# Mutations in a nanobody modelled against the toxin RelE

The target is the addiction module toxin RelE from an unclassified Pedobacter, possibly a single domain of it.

Target sequence: MFVLKPTNQFNKDVRLMKKHSTKNADFIKDFLFKLEIDGAVGIEKKYRPHKLIGNYNNNWEAHIKPDLLIIWFEVTEEREKILLRVGTHSDLF

Starting nanobody, numbered sequentially and not by an antibody scheme: QVQLVESGGGLVQAGGSLRLSCAASRRVRDALIRAWFRQAPGKEREFVAKINVLFDDTTYGDSVKGRFTISRDNAEYLVYLQMDSLKPEDTAVYYCAATLLLRPYSRAEGFSYWGQGTQVTVSS

Predicted structure:
């Protein structure tokens, strides 16, 4: 199991997505549950998990839905993940 | 230093109401699961309620369902327990607790951070 630690910005992002659609909140919650158990490597390929380059270097991204993205940081050599952002592509990039 | 601080305990007549508050220090604010437990004299610590403060999912112990409501105020990093229709059997020390796990069981062993407790006494 992994410990997930949301940032203040991640919490704001979730509240925005929940305000737009309660289905988005459910999709995010289901993904976080899987991430807690399986980790980045164990996440199903349909979510297309991958490392980011550039401004988000050493961060991971996954597609909860085609235009609902989540970004987190892997704490090296720890079972800990820092939740950074969640939202549409235009919101995050 | 102290990570969780309860307040709002006191003496109340049966049938009355009381609202408890739990303040979290900066280190505990990352914990998404907040809970209330209680311990009556001579008894084991009993689960009362828990909330996921991000998604507002709540769970209640059978003995308090329909009478107690857990809620939150993210701006102040506060979690509340509204206790209505209080009974003498609700008399206990009430503890605020928190965990970094997203799916703790409703048992004390699943929680890593604890307050010092606040006394609630319900008189007949």
């Amino acid at each position: 199991m992994f410990v997930l630690k949301p940032t203040n910005q991640f919490n704001k992002d979730v509240r925005l997505m929940k305000k737009h659609s309660t289905k988005n909140a459910d999709f995010i919650k289901d993904f976080l549950f899987k991430l807690e158990i399986d980790g980045a490597v164990g996440i199903e390929k349909k979510y297309r998990p991958h490392k980011l380059i550039g401004n988000y270097n050493n961060n991971w991204e996954a597609h909860i839905k085609p235009d609902l993205l989540i970004i987190w940081f892997e704490v090296t050599e720890e079972r800990e993940k820092i939740l950074l952002r969640v939202g549409t592509h235009s919101d995050l990039f | 230093q102290v990570q969780l601080v309860e307040s709002g305990g006191g003496l109340v007549q049966a049938g009355g109401s009381l609202r408890l508050s739990c303040a979290a220090s900066r280190r505990v604010r990352d914990a998404l699961i907040r809970a209330w437990f209680r311990q009556a004299p001579g008894k084991e610590r009993e689960f009362v309620a828990k909330i996921n403060v991000l998604f507002d999912d709540t769970t209640y112990g059978d003995s308090v369902k329909g009478r107690f409501t857990i809620s939150r105020d993210n701006a102040e990093y506060l979690v509340y327990l509204q206790m209505d229709s209080l009974k003498p059997e609700d008399t206990a020390v009430y503890y605020c607790a928190a965990t970094l796990l997203l799916r703790p069981y409703s048992r004390a062993e699943g929680f890593s951070y604890w307050g010092q407790g606040t006394q609630v006494t319900v008189s007949s």

Every structure and outcome described here is computed, and none rests on a binding measurement.

Trial 1. With p.Leu54Phe in CDR2, the modelled interaction gets much weaker than that of the starting design, which remains the current lead. The nanobody's Leu54 rests against Asn11 and Val14 on a target helix, whereas the variant cannot be placed reliably on the target. Phenylalanine is also hydrophobic, so the likely difficulty is shape: a broad, rigid ring may not fit where a smaller aliphatic group does.

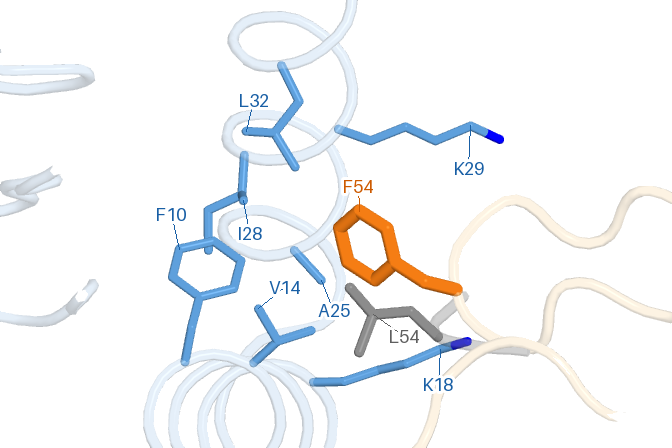
Position 54 with p.Leu54Phe near target Phe10, Val14 and Lys18, with the old side chain gray, the new one orange and target residues blue, as in all the close-ups. In every panel, a dashed line is a polar contact in that particular model; the text counts only contacts that most of the models share.

Trial 2. The CDR2 pair p.Leu54Ile and p.Asp56Gly is predicted to be strongly deleterious and is dropped. In the lead, Leu54 meets target Asn11 and Val14, and Asp56 forms a salt bridge with target Lys18. Isoleucine moves a branch closer to the backbone, while glycine removes the charge and loosens the loop. No dependable binding mode emerges, and this trial cannot separate the two effects.

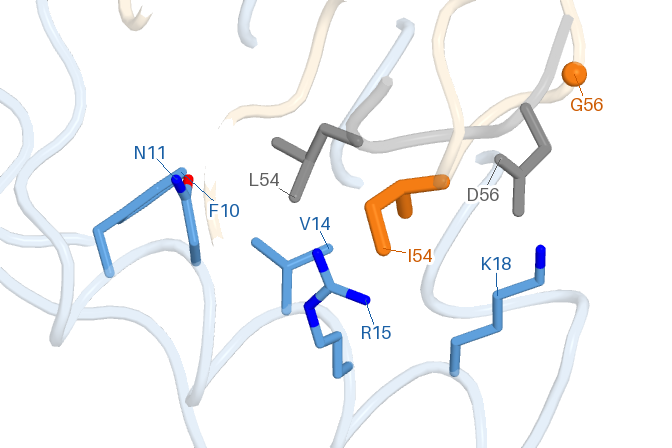
The mutations p.Leu54Ile and p.Asp56Gly, shown with target Asn11, Val14, Arg15 and Lys18.

Trial 3. The mutation p.Phe55Val, also in CDR2, is computed to be highly unfavorable, so Phe55 stays. Its ring lies among target Val14, Ala25, Lys29 and Leu32, and its backbone makes a hydrogen bond to target Lys18. Valine is probably too short to span this largely nonpolar helical surface, and the variant's position on the target becomes uncertain.

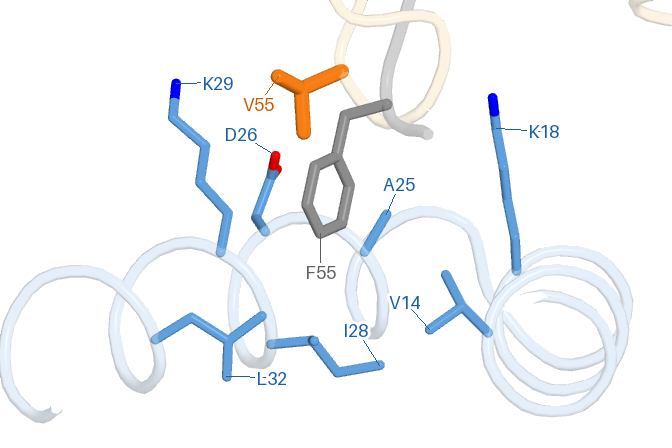
The site of p.Phe55Val among target Val14, Lys18, Ala25, Lys29 and Leu32.

Trial 4. Combining p.Leu32Val in CDR1 with p.Leu101Gly in CDR3 makes the modelled interaction weaker, and neither is kept. The nanobody's Leu32 leans on Pro6 in a target strand, while its Leu101 only grazes target Glu36. Both mutations remove hydrophobic bulk, and glycine adds flexibility. Either could be responsible, since the variant yields no trustworthy arrangement to inspect.

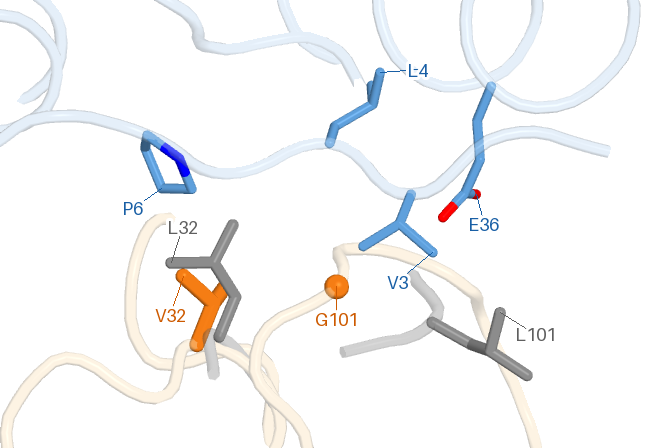
The mutations p.Leu32Val and p.Leu101Gly beside target Val3, Leu4, Pro6 and Glu36.

Trial 5. Together, p.Asp56Trp and p.Asp57Trp in CDR2 are predicted to be severely deleterious, leaving the lead unchanged. The two aspartates pair with target Lys18 and Lys29, respectively. Tryptophans cannot form these salt bridges and need far more room, and the variant has no well-defined docking position. Lost charge and added bulk are both plausible causes, at either site.

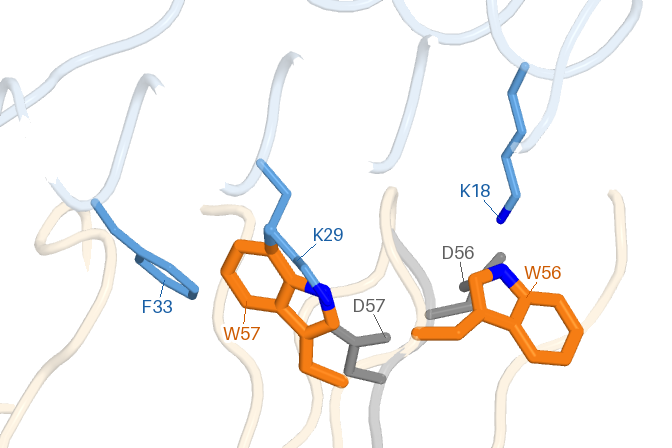
The mutations p.Asp56Trp and p.Asp57Trp with target Lys18, Lys29 and Phe33.

Trial 6. The CDR3 mutation p.Leu100Lys is predicted to be beneficial, and this variant becomes the current lead. Leu100 sits against Val3 on a target strand, whereas lysine only brushes Val3 and Leu4. Elsewhere, the nanobody's Leu54 gains target Pro6 and its Phe55 loses target Ala25. The local contacts do not explain the gain. One possibility is that a partly exposed position suits a flexible, polar-tipped side chain and lets the loops settle differently.

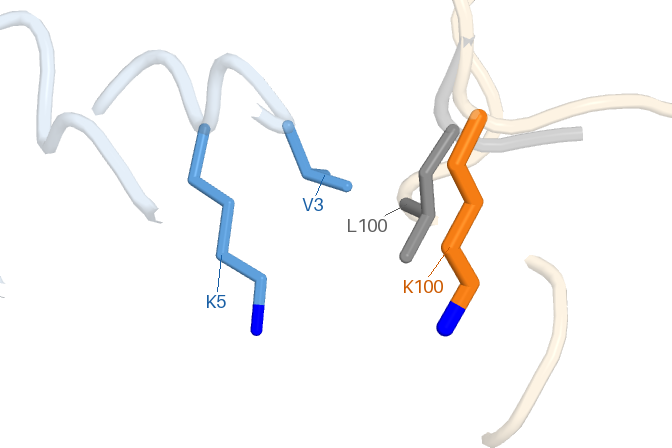
The mutation p.Leu100Lys next to target Val3 and Lys5.

Trial 7. Introducing p.Arg103Tyr in CDR3 is computed to be unfavorable relative to the new lead, and arginine is retained. Both side chains lie against target Phe33, but with tyrosine the neighboring Leu102 loses its own contact with that ring. The nanobody gains a salt bridge from Asp30 to target Lys5 and a contact from Phe55 to target Ala25, evidently without making up the loss. Flexible arginine may share Phe33 with Leu102 more easily than a stiff ring can.

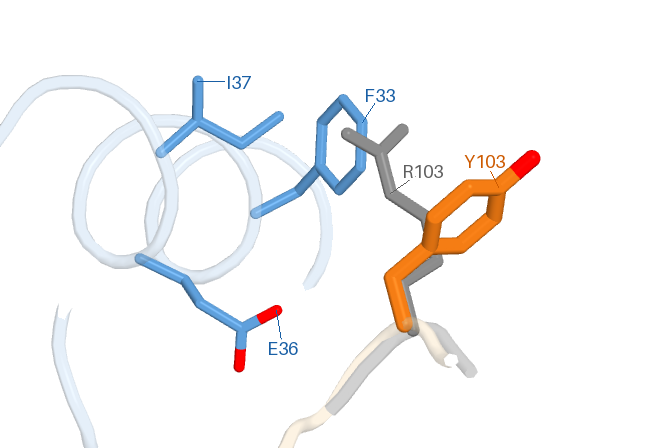
The mutation p.Arg103Tyr alongside target Phe33, Glu36 and Ile37.

Trial 8. The modelled interaction gets far weaker with p.Leu102Lys in CDR3, which is discarded. In the lead, Leu102 nestles against Leu32 and Phe33 of a target helix and makes a backbone hydrogen bond to target Glu36. The lysine variant finds no reliable placement. Although Glu36 offers an opposite charge nearby, the side chain's surroundings are nonpolar and probably accommodate a polar group poorly.

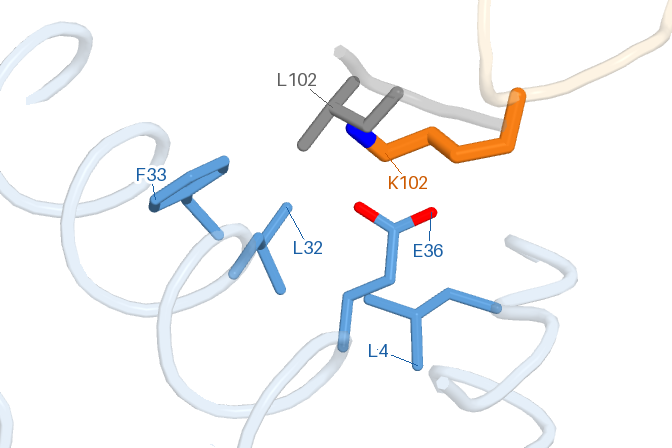
The site of p.Leu102Lys, with target Leu4, Leu32, Phe33 and Glu36.

Trial 9. In CDR2, p.Asp56Pro is predicted to be strongly deleterious and is not adopted. Asp56 has only a marginal contact with target Lys18 in the current lead, so a lost salt bridge hardly explains why the variant cannot be docked with confidence. Proline restricts the backbone and lacks an amide hydrogen. Since the variants with glycine or tryptophan here also fare badly, albeit with other mutations present, aspartate may help shape the loop that presents Phe55.

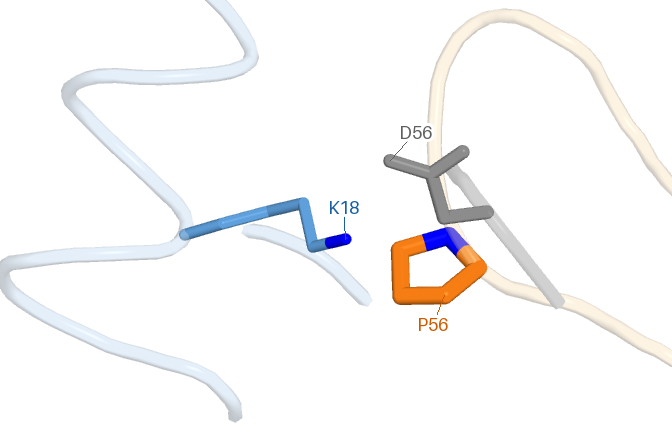
The p.Asp56Pro variant laid onto the earlier design's pose, near target Lys18.

Trial 10. The CDR3 mutation p.Leu102Asn is computed to be very unfavorable, and the lead stands. Asparagine is close to leucine in size, but it offers a polar amide to target Leu32 and Phe33, and the model no longer settles on a binding mode. With the lysine result, this suggests that position 102 needs a hydrophobic side chain and that avoiding a charge is not enough.

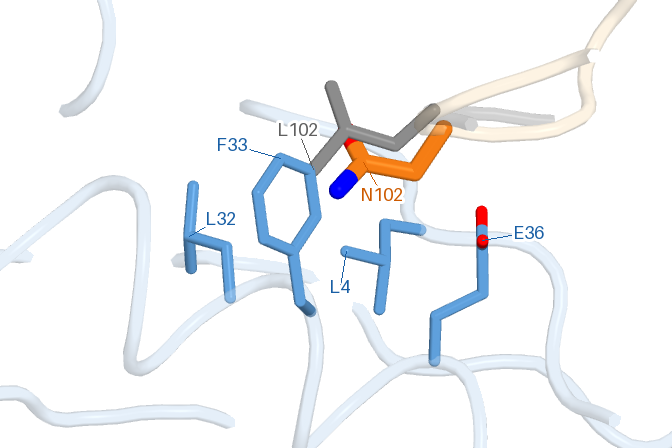
The p.Leu102Asn variant superimposed on the earlier design's pose, with target Leu4, Leu32, Phe33 and Glu36.

Trial 11. When p.Phe55Val in CDR2 joins p.Leu102Asn in CDR3, the modelled interaction gets much weaker, and the pair is set aside. In this lead, Phe55 covers target Val14, Ile28, Lys29 and Leu32, while Leu102 meets target Leu32 and Phe33. Both mutations thus withdraw nonpolar surface from the same target helix. Each is already predicted to be damaging alone, and the combination likewise lacks a credible placement.

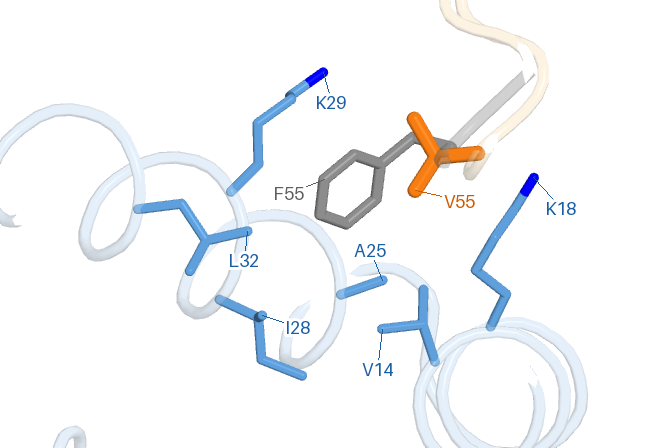
The p.Phe55Val site of the double variant, laid onto the earlier design's pose among target Val14, Ile28, Lys29 and Leu32.

Trial 12. The pairing of p.Phe55Trp in CDR2 with p.Leu101Val in CDR3 is predicted to be neutral and does not displace the lead. Tryptophan keeps target Val14, Ile28 and Lys29 but gives up target Leu32 and the backbone hydrogen bond to Lys18. Position 101 moves from target Met1 and Glu36 to Val3 and Lys5 as the whole nanobody shifts. Its Asp30 gains a contact with target Asn8, a backbone hydrogen bond to Asn11 and a salt bridge with Arg15. Meanwhile the nanobody's Leu32 and Leu54 leave target Pro6, and Leu54 also leaves target Phe10. Gains and losses appear to cancel, so a larger aromatic at 55 seems tolerable, at least alongside Val101.

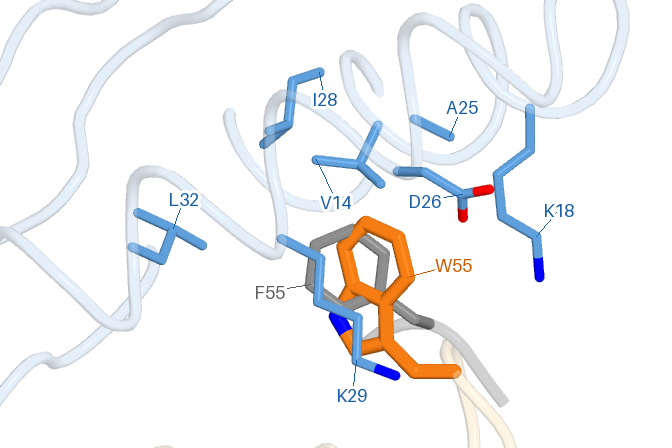
The mutation p.Phe55Trp amid target Val14, Lys18, Ile28, Lys29 and Leu32.

Trial 13. Making p.Phe55Tyr in CDR2 together with p.Arg103Tyr in CDR3 is computed to be highly unfavorable, and both are dropped. The lead's contacts, from Phe55 to the patch around target Val14 and Ile28 and from Arg103 to target Phe33, give way to an unresolved binding mode. The predicted loss exceeds that for Tyr103 alone. This suggests an added cost from Tyr55, perhaps because its hydroxyl points into a nonpolar patch, although that mutation is not tested singly.

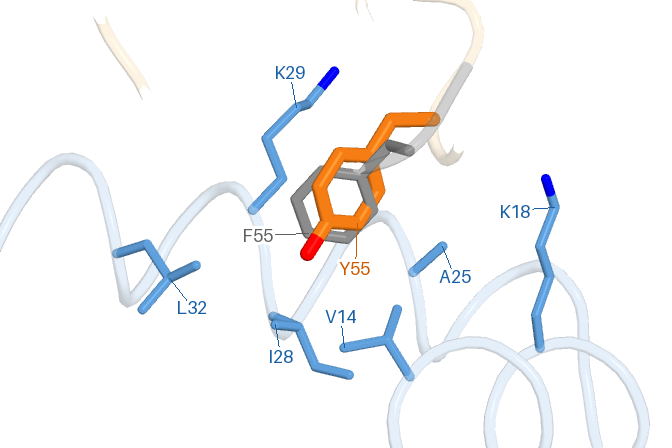
The mutation p.Phe55Tyr with target Val14, Lys18, Ile28, Lys29 and Leu32.

Trial 14. With p.Leu54Ile in CDR2 and p.Lys100Arg in CDR3, the modelled interaction gets stronger, and both pass into the current lead. Leu54 touches target Pro6, Phe10, Asn11 and Val14, whereas isoleucine confines itself to Pro6 and Val14. Arginine rests more fully on target Val3 than lysine does, and the nanobody's Asp57 gains a salt bridge with target Lys18. This trial alone cannot assign the credit. It does point to Gly56 as the likelier problem in trial 2, although the backgrounds differ.

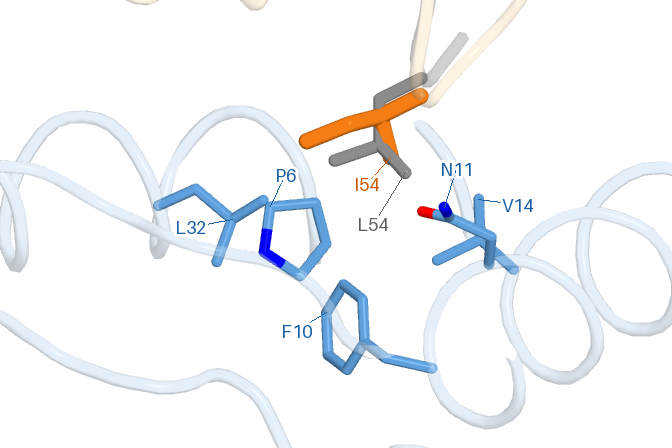
The mutation p.Leu54Ile near target Pro6, Phe10, Asn11 and Val14.

Trial 15. The CDR2 reversion p.Ile54Leu is predicted to be deleterious, so isoleucine stays. Leucine leaves target Pro6 and lies along Asn11, Val14 and Arg15, with a backbone hydrogen bond to Lys18. The nanobody's Phe55 loses its own hydrogen bond to that lysine, and Asp56 replaces Asp57 in the salt bridge. Leu102 gains contact with target Glu36, but Arg100 comes close to the like charge of target Lys5. This comparison isolates a preference for isoleucine when Arg100 is present. Its compact, β-branched shape may seat the loop better, even though leucine touches more of the target.

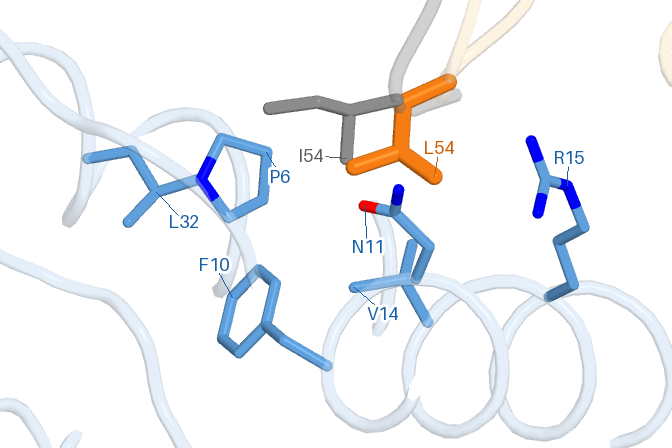
The mutation p.Ile54Leu beside target Pro6, Asn11, Val14 and Arg15.

Trial 16. Replacing a CDR3 proline through p.Pro104Val is computed to be favorable, and the variant becomes the current lead. Neither residue makes a persistent contact with the target, so the contacts offer no explanation. Removing proline's backbone constraint may let the adjacent Leu102 and Arg103 sit more comfortably against the target helix.

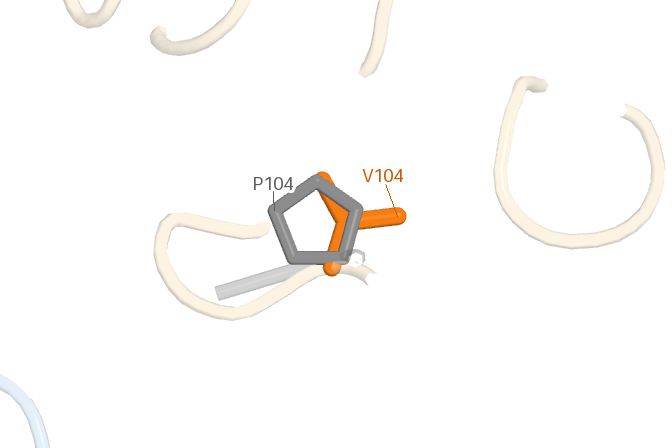
The mutation p.Pro104Val, with no target residue near enough to be drawn.

Trial 17. The modelled interaction gets far weaker with p.Phe55Leu in CDR2, which is not carried forward. Phe55 spans target Val14, Ile28, Lys29 and Leu32 and hydrogen-bonds to Lys18 through its backbone, while the leucine variant cannot be positioned with any assurance. Leucine is longer than valine yet also falls short. Hydrophobicity alone therefore seems insufficient, and the patch probably calls for a broad, flat ring.

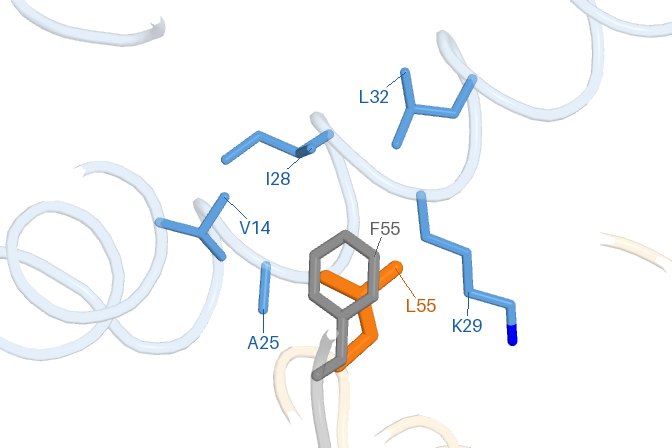
The mutation p.Phe55Leu among target Val14, Ala25, Ile28, Lys29 and Leu32.

The best design overall is the lead from trial 16, which differs from the start by p.Leu54Ile, p.Leu100Arg and p.Pro104Val. Its predicted interaction is far stronger than that of the starting nanobody, though the modelled interface carries only moderate confidence.

Final sequence: QVQLVESGGGLVQAGGSLRLSCAASRRVRDALIRAWFRQAPGKEREFVAKINVIFDDTTYGDSVKGRFTISRDNAEYLVYLQMDSLKPEDTAVYYCAATRLLRVYSRAEGFSYWGQGTQVTVSS

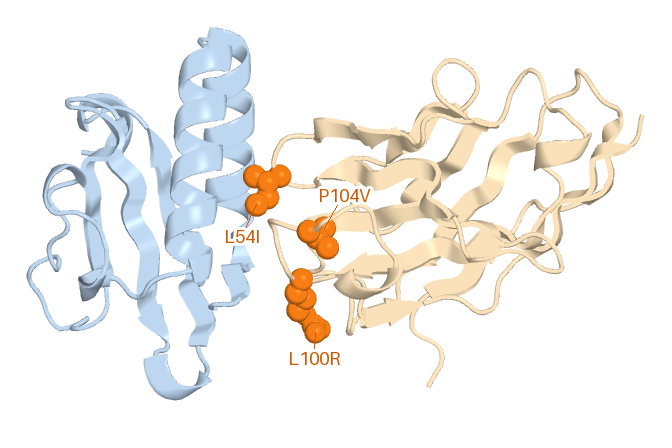
The whole final complex, with the target pale blue, the nanobody pale orange and the side chains that differ from the start as orange spheres.

For this target, the predictions favor a nonpolar core built on nanobody positions 54, 55 and 102. Position 55 is best served by phenylalanine across target Val14, Ile28, Lys29 and Leu32, with tryptophan a possible alternative. Position 102 suits leucine against target Leu32 and Phe33, and position 54 suits isoleucine between target Pro6 and Val14.

Around this core, the predictions favor long, basic side chains at 100, over target Val3, and at 103, where arginine lies on target Phe33 and makes a backbone hydrogen bond to Glu36. They also favor valine over proline at 104 and keeping aspartate at 56. In the final model, the nanobody's Asp30 and Asp57 pair with target Lys5 and Lys29, its Leu32 covers target Leu4 and Pro6, and its Leu101 meets target Glu36, though none of these is tested alone. The predictions argue against phenylalanine at 54, smaller aliphatic residues at 55, proline at 56, polar or charged residues at 102 and tyrosine at 103.